Reading a charged, greasy surface: antibody variants against an ester cyclase

The target is an ester cyclase from Chitinophagaceae, and the binder is an antibody Fv, a heavy and a light variable domain. The site sets a mixed chemical problem. Helices offer small greasy patches interrupted by arginine and glutamate, while neighboring strands add more acids, bases and histidines. A binder has to fill the greasy parts, answer each charge with its opposite, and avoid burying a polar group without a partner. Every structure and every outcome here is computed by a prediction model; nothing has been measured in an assay.

Binder residues carry the prefix H: or L: and are numbered sequentially along each chain; residues without a prefix belong to the target.

Target sequence: MTPSNHAALVRAFIEAAWNARPTEDLSAFLHPGYADASLPPHFPAGAEGLRRWIAATGAAFDHHTTIEDLVADERTVAVRLTFRARHIGPWRGIGATGQEVTVKGFRFFSMQDGRIIGHHALIDGEALEAALRGAAHGCALPRQQNS

Starting antibody: VH: EVQLQQSGPELVKPGASVKMSCKASGYTLRSSKSHWVKQKPGQGLEWIGYIHPTFGDTKYNEKFKGKATLTSDKSSSTAYMELSSLTSEDSAVYYCARADTMQYWGQGTLVTVSA VL: DIVMTQSPATLSVTPGDRVSLSCRASQSIDSDLHWYRQKSHESPRLLIKYTTFRASGIPSRFSGSGSGSDFTLSINSVEPEDVGVYYCQNSYRNTYTFGSGTKLEIK

Predicted complex (target, then binder):
Amino acid sequence: MTPSNHAALVRAFIEAAWNARPTEDLSAFLHPGYADASLPPHFPAGAEGLRRWIAATGAAFDHHTTIEDLVADERTVAVRLTFRARHIGPWRGIGATGQEVTVKGFRFFSMQDGRIIGHHALIDGEALEAALRGAAHGCALPRQQNS
Amino acid sequence: EVQLQQSGPELVKPGASVKMSCKASGYTLRSSKSHWVKQKPGQGLEWIGYIHPTFGDTKYNEKFKGKATLTSDKSSSTAYMELSSLTSEDSAVYYCARADTMQYWGQGTLVTVSA
Amino acid sequence: DIVMTQSPATLSVTPGDRVSLSCRASQSIDSDLHWYRQKSHESPRLLIKYTTFRASGIPSRFSGSGSGSDFTLSINSVEPEDVGVYYCQNSYRNTYTFGSGTKLEIK
Repeated sequence: MTPSNHAALVRAFIEAAWNARPTEDLSAFLHPGYADASLPPHFPAGAEGLRRWIAATGAAFDHHTTIEDLVADERTVAVRLTFRARHIGPWRGIGATGQEVTVKGFRFFSMQDGRIIGHHALIDGEALEAALRGAAHGCALPRQQNS
Repeated sequence: EVQLQQSGPELVKPGASVKMSCKASGYTLRSSKSHWVKQKPGQGLEWIGYIHPTFGDTKYNEKFKGKATLTSDKSSSTAYMELSSLTSEDSAVYYCARADTMQYWGQGTLVTVSA
Repeated sequence: DIVMTQSPATLSVTPGDRVSLSCRASQSIDSDLHWYRQKSHESPRLLIKYTTFRASGIPSRFSGSGSGSDFTLSINSVEPEDVGVYYCQNSYRNTYTFGSGTKLEIK
């Protein structure tokens, strides 16, 4: 599988999984051995855990991911992104606020047999939570890893 | 399963305006772009613009700035397009299409501009 | 503005033929190229997204290839139901333009 084909697969995956919130099978994108290193600890590590996380995120936010940059090689696809969200449901003990928030992040995908076998993410969850609590967050504030 | 239902055909006079709608069934499309596409009889597809119903932001093909206005009702997941100052060049079928890659298409709204 | 040029304008084939439809962008668009088929009196239908990724429900006889500015839609065994107009469409950096279309006919 060429790096170009890996890039195309990851672009299609982000649309299907995050921007359209799937009612469809993600097996076209995911290797049977898929493991997601960025899911909450109590979630299954594989595709089922990812589906639950997509559902949980969609219950709390109407959101959209913009791919700002993408780099691919034979084994990895790295994505720099902007995550834009409107807060529509409870999240981390914060009831729906209707606030719109934009945060930056990265996703790294491991590729095997033309499919995604692994995923790591770092999304600026501290900036997201601070915006939802109504605290002012200047552009100069430090960032923490995605929780 | 996912279906886009567009408003019915319009017969209008030159100089008038028309507003058409596109309603998505199924809630999974709320966060995706809602595109609009023009097709004159016997001709190809021409992208007009999109609206993000959740966020309200729009982008227009320069050719349609001032002609088309895109709005949405985020509570009903309905997208709207208004065409103003109609001429015979505006007679066409107008499609709505959703997700970001236009996976889902409405049936089209026929607009006929006739004196 | 990114111009999408499709060729040929019309392609007449016999069922079972392997065919290739060409789409060229006026600049590199990475892999942000999508293919649609429109049958007579119907709405367009997405076939391929991001150059190579077949949309849900699209038969495996359809495949896409290319990168940068040169792209191909292949049908490895044309069926009578494949008659229609095929459009390519770029989405590079949040721009959207359609090609002029290739009409596929059965002889």

1. The first variant carries L:p.Thr52Ile/p.Phe53Ile, two neighboring swaps in CDR-L2. It outperforms the starting antibody in silico and becomes the parent sequence. L:Thr52 makes only slight contact with Asn5 and Ala8, whereas L:Ile52 sits firmly against both. L:Phe53 covers Leu9, Ala12 and Phe29; L:Ile53 keeps the first two and gives up Phe29. A likely reason is that the added greasy surface at position 52 suits this patch, though the swaps are not separated.

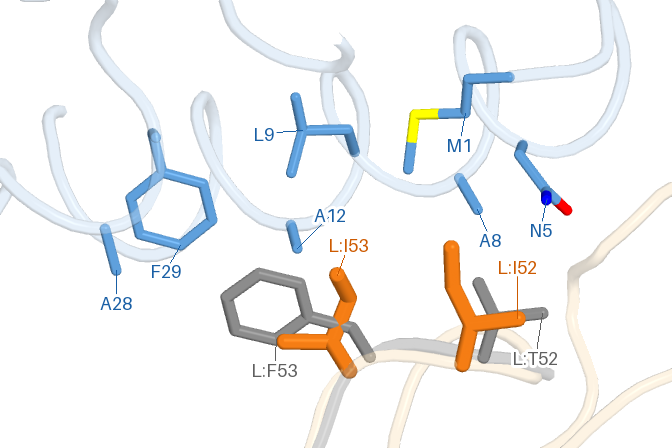
L:p.Thr52Ile/p.Phe53Ile beside Asn5, Ala8, Leu9, Ala12 and Phe29, with the old side chains in gray, the new ones in orange and the target's residues in blue. Throughout, dashed lines are the polar contacts of just the one model drawn; a bond that most other predictions lack is treated as absent in the text.

2. Next come H:p.Asp100Tyr in CDR-H3 and L:p.Tyr50Gly in CDR-L2. This variant is predicted to impair binding severely, so the parent sequence stays. H:Asp100 hydrogen-bonds to His64; H:Tyr100 loses that bond and rests on Glu15 instead. L:Tyr50 lies across Ala8, Arg11 and Ala12 and hydrogen-bonds to Glu15, while L:Gly50 keeps just a trace of contact with Ala8. Glycine has no side chain to replace what tyrosine supplies, which probably contributes, but the pair cannot be split.

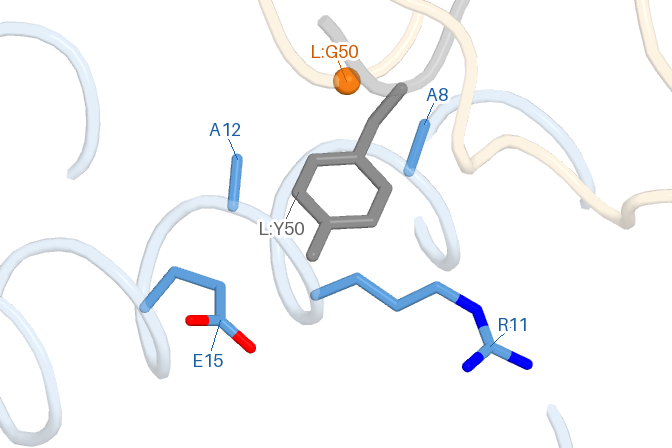
L:p.Tyr50Gly beside Ala8, Arg11, Ala12 and Glu15.

3. This variant joins H:p.Ser31Thr in CDR-H1 to H:p.Ala99Ile in CDR-H3. The calculation sees no real difference from the parent sequence, which is kept. The side chain of H:Ser31 hydrogen-bonds to the backbone of His63; H:Thr31 drops that bond and leans on Asp62. H:Ala99 only grazes Glu15, and H:Ile99 makes fuller contact with it. Perhaps the gains and losses cancel, since a greasy side chain gains little from a charged neighbor.

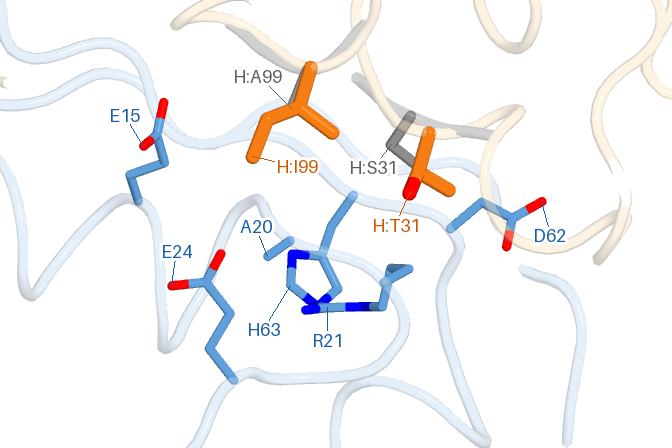
H:p.Ser31Thr/p.Ala99Ile beside Glu15, Asp62 and His63.

4. Four swaps arrive together: H:p.Thr28Asn/p.Arg30Lys/p.Ser31Gly in CDR-H1 and L:p.Tyr50Ser in CDR-L2. The result is strongly disfavored by the calculation, and the parent sequence remains. H:Thr28 loses its hydrogen bonds to the backbone of Arg21 and its contact with Pro22 when it becomes asparagine. H:Lys30 preserves the salt bridge with Asp62, but H:Gly31 loses the bond to His63. L:Ser50 still touches Ala8, without reaching Arg11, Ala12 or Glu15. Serine is probably too short to do tyrosine's work, though the blame may be shared.

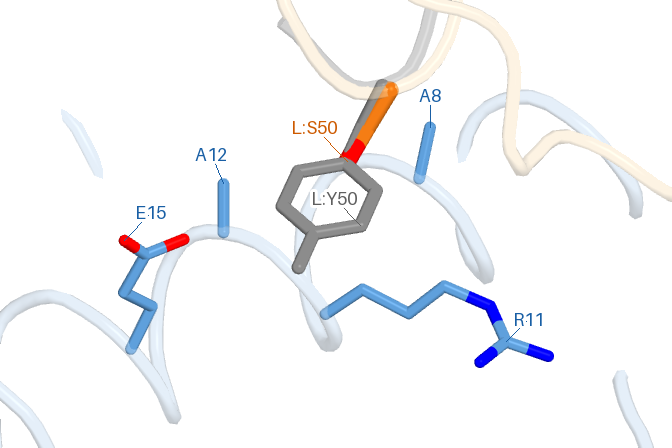
L:p.Tyr50Ser beside Ala8, Arg11, Ala12 and Glu15.

5. Here H:p.Phe55Glu in CDR-H2 is paired with L:p.Arg93Ser in CDR-L3. The variant is expected to be a much weaker binder than the parent sequence, which is retained. H:Phe55 lies against Arg84 and Ala85. H:Glu55 forms a salt bridge with Arg84 but leaves Ala85. L:Arg93 has only a marginal contact with Asp69, and L:Ser93 has none. The new charge pair apparently does not repay the loss of a large aromatic surface, although the second swap leaves some doubt.

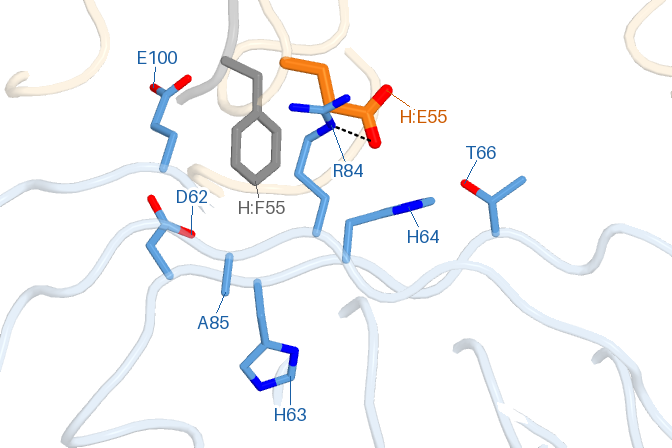
H:p.Phe55Glu beside Arg84 and Ala85.

6. The swaps are H:p.Asp100Gly in CDR-H3 and L:p.Ile52Thr in CDR-L2, the latter restoring the starting residue. The variant underperforms the parent sequence by a wide margin in silico and is not carried forward. H:Gly100 cannot make the hydrogen bond that H:Asp100 forms with His64, and adjacent H:Thr101 loses its bonds and contact with Glu15. L:Thr52 gives up most of the contact L:Ile52 has with Asn5 and Ala8. Both losses may matter; the variant does not say which matters more.

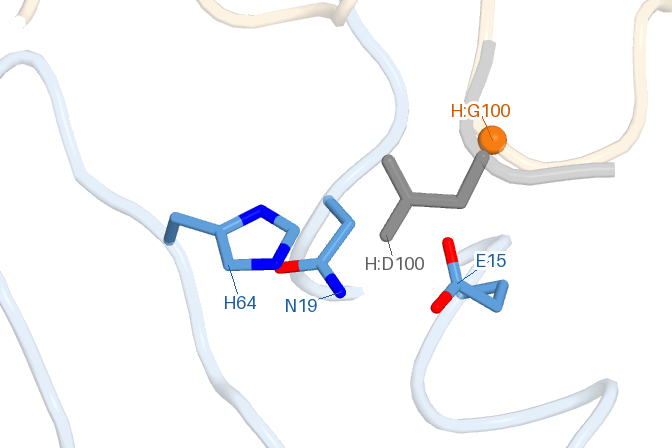
H:p.Asp100Gly beside Glu15 and His64.

7. Now H:p.Thr101Ser in CDR-H3 is combined with L:p.Asp32Leu in CDR-L1. This variant performs about as well as the parent sequence in silico, and the parent stays in place. H:Ser101 keeps both the backbone and side-chain hydrogen bonds to Glu15, losing only the closer contact around them. L:Leu32 still touches Arg11 but loses the salt bridge made by L:Asp32. The shared hydroxyl of threonine and serine plausibly explains why position 101 tolerates its swap; why losing the salt bridge costs so little is not clear from the contacts.

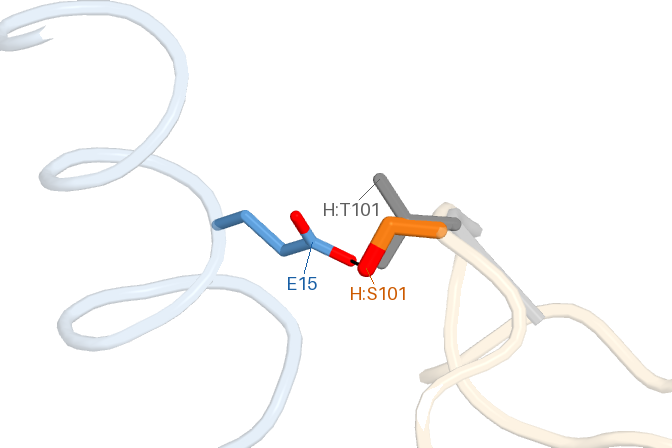
H:p.Thr101Ser beside Glu15.

8. The pair is H:p.Ser32Thr in CDR-H1 and L:p.Ser31Glu in CDR-L1. It is favored by the calculation and becomes the new parent sequence. H:Ser32 has a faint contact with Asn19, while H:Thr32 settles against Ala20. L:Ser31 touches only Ala8; L:Glu31 adds contact with Ser4 and Ala7, a hydrogen bond to Ser4 and a salt bridge with Arg11. An acid facing an arginine is a natural match and probably helps, with H:Thr32 possibly contributing.

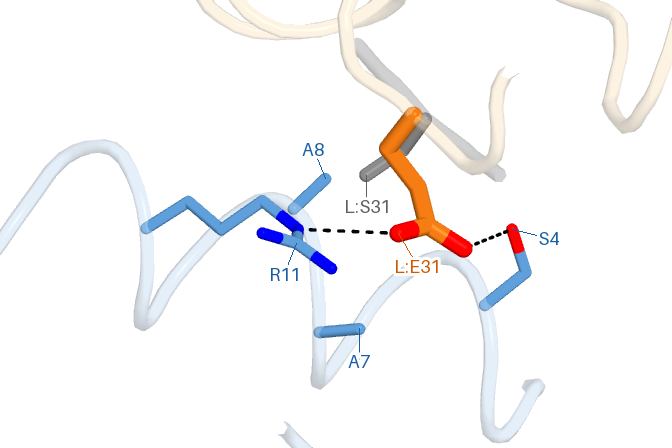
L:p.Ser31Glu beside Ser4, Ala7, Ala8 and Arg11.

9. Two charged residues of the heavy chain are replaced: H:p.Arg30Gly in CDR-H1 and H:p.Asp57Thr in CDR-H2. Predicted binding is essentially unchanged, and the parent sequence is kept. H:Arg30 loses its salt bridge with Asp62, and H:Asp57 loses one with Arg84, leaving H:Thr57 a weak contact. Meanwhile H:Lys74, in the framework, forms a salt bridge with Asp62. That replacement positive charge may offset part of the loss.

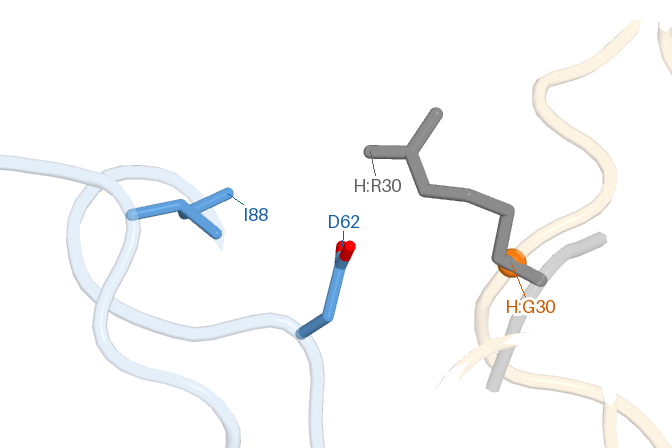
H:p.Arg30Gly beside Asp62.

10. This variant has H:p.Tyr27Val in CDR-H1 and L:p.Lys49Arg in the light-chain framework. It neither outperforms nor underperforms the parent sequence to any meaningful degree, so nothing is carried forward. H:Tyr27 rests on Pro22, a contact H:Val27 lacks. L:Lys49 and L:Arg49 both make only a weak contact with Ala12. Keeping the positive charge makes the second swap conservative, which fits the flat result.

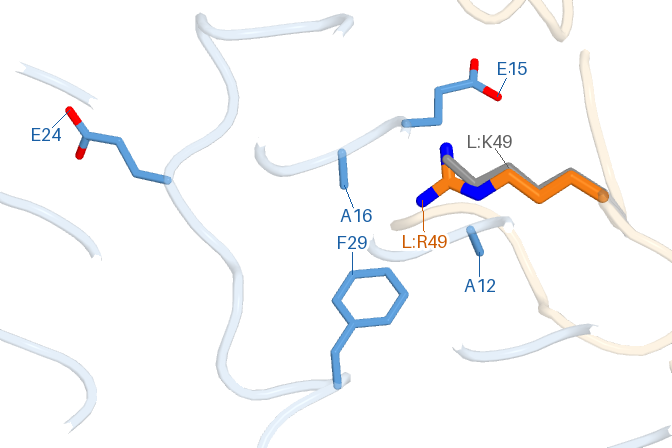
L:p.Lys49Arg beside Ala12, with Glu15 and Glu24 nearby.

11. The swaps are H:p.Thr28Tyr in CDR-H1 and L:p.Tyr50Leu in CDR-L2. The variant is predicted to bind less well, and the parent sequence stands. H:Thr28, without a steady contact in this parent, becomes a tyrosine resting on Arg21. L:Leu50 keeps contact with Arg11 and Ala12 but loses Ala8 and the hydrogen bond to Glu15. Leucine can fill space but has no hydroxyl for the glutamate, a plausible part of the cost.

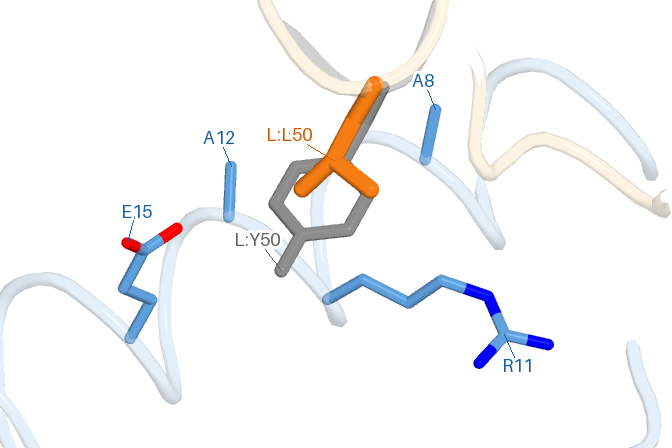
L:p.Tyr50Leu beside Ala8, Arg11, Ala12 and Glu15.

12. Four swaps come together: H:p.Arg30Gly in CDR-H1, H:p.Ala99Asn in CDR-H3, L:p.Asp30Glu in CDR-L1 and L:p.Ile53Val in CDR-L2. The combination is expected to be a stronger binder and replaces the parent sequence. H:Gly30 gives up the salt bridge with Asp62. H:Asn99 gains contact with Ala20 and a hydrogen bond to the backbone of Arg21. L:Glu30 keeps the salt bridge with Arg11, and L:Val53 holds Leu9 and Ala12 while adding Phe29. The new polar bond from H:Asn99 may help, but no single swap can claim the gain.

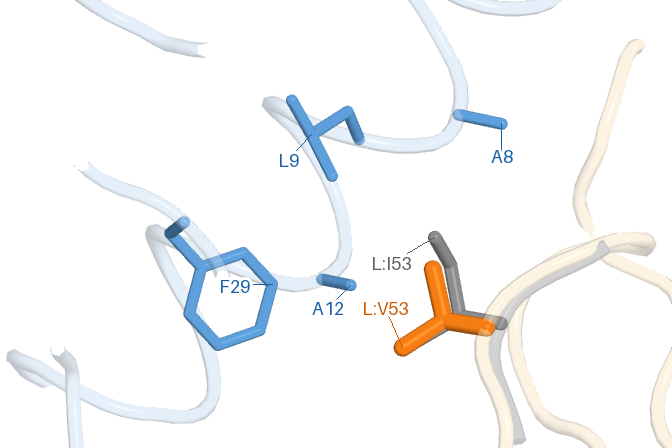
L:p.Ile53Val beside Ala8, Leu9, Ala12 and Phe29.

13. Both swaps fall in CDR-H1: H:p.Tyr27Phe/p.Ser31Tyr. The calculation rates the variant level with the parent sequence, which remains. H:Phe27 makes a thinner contact with Pro22 than H:Tyr27 does. H:Ser31 forms backbone and side-chain hydrogen bonds to Asp62; H:Tyr31 replaces them with surface contact. The larger aromatic surface may compensate for the missing bonds.

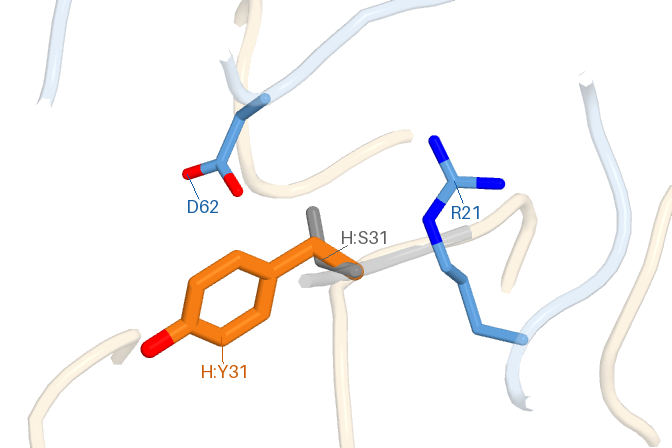
H:p.Ser31Tyr beside Asp62.

14. This variant pairs H:p.Asp100Ser in CDR-H3 with L:p.Asp32Gly in CDR-L1. It underperforms in silico, and the parent sequence is retained. H:Asp100 hydrogen-bonds to His64 despite sitting near the like charge of Glu15; H:Ser100 bonds to Glu24 instead. L:Gly32 loses the salt bridge with Arg11. The whole binder also sits differently in the model, so the contacts cannot isolate a cause.

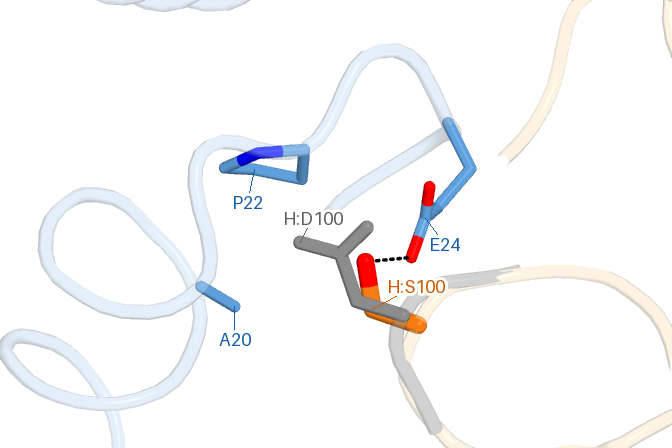
H:p.Asp100Ser beside Ala20, Pro22 and Glu24, with the old binder laid onto the new pose.

The overall best is the variant from paragraph 12, predicted to be a far stronger binder than the starting antibody.

Final antibody: VH: EVQLQQSGPELVKPGASVKMSCKASGYTLGSTKSHWVKQKPGQGLEWIGYIHPTFGDTKYNEKFKGKATLTSDKSSSTAYMELSSLTSEDSAVYYCARNDTMQYWGQGTLVTVSA VL: DIVMTQSPATLSVTPGDRVSLSCRASQSIEEDLHWYRQKSHESPRLLIKYTIVRASGIPSRFSGSGSGSDFTLSINSVEPEDVGVYYCQNSYRNTYTFGSGTKLEIK

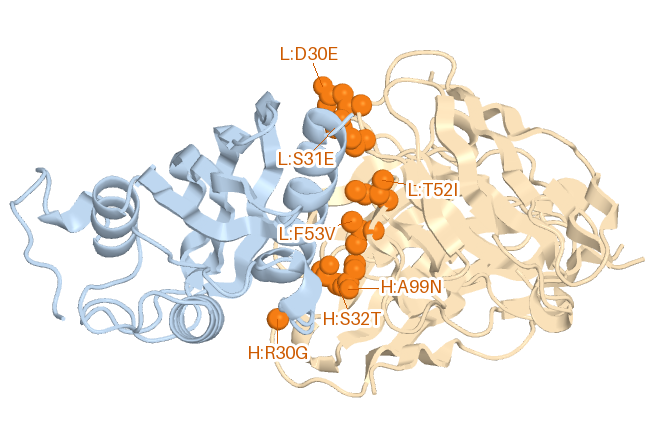
The whole final complex, with the target in pale blue, the binder in pale orange and the side chains that differ from the start as orange spheres.

What does this target want from a binder? The predictions favor a light chain that covers the helix with both grease and charge. L:Tyr50 is best left as a tyrosine: glycine, serine and leucine all appear in losing variants, always with other swaps. Isoleucine at L:52 and a compact branched residue at L:53 suit the patch around Ala8, Leu9 and Ala12. Acids at L:30 and L:31 match Arg11; the acid at L:32 also pairs with it, but leucine there was tolerated in one combination.

On the heavy chain, the predictions favor keeping H:Asp100, which reaches His64, since tyrosine, glycine and serine all coincide with losses. H:Phe55 looks valuable as an aromatic surface by Arg84 and Ala85, and H:101 appears to need a small hydroxyl side chain for Glu15. H:Asn99 is a promising partner for the backbone of Arg21. Positions H:27, H:30, H:31 and H:57 look more forgiving. The things to avoid are shrinking L:Tyr50, trading H:Phe55 for a charge, and assuming that every salt bridge is worth the same.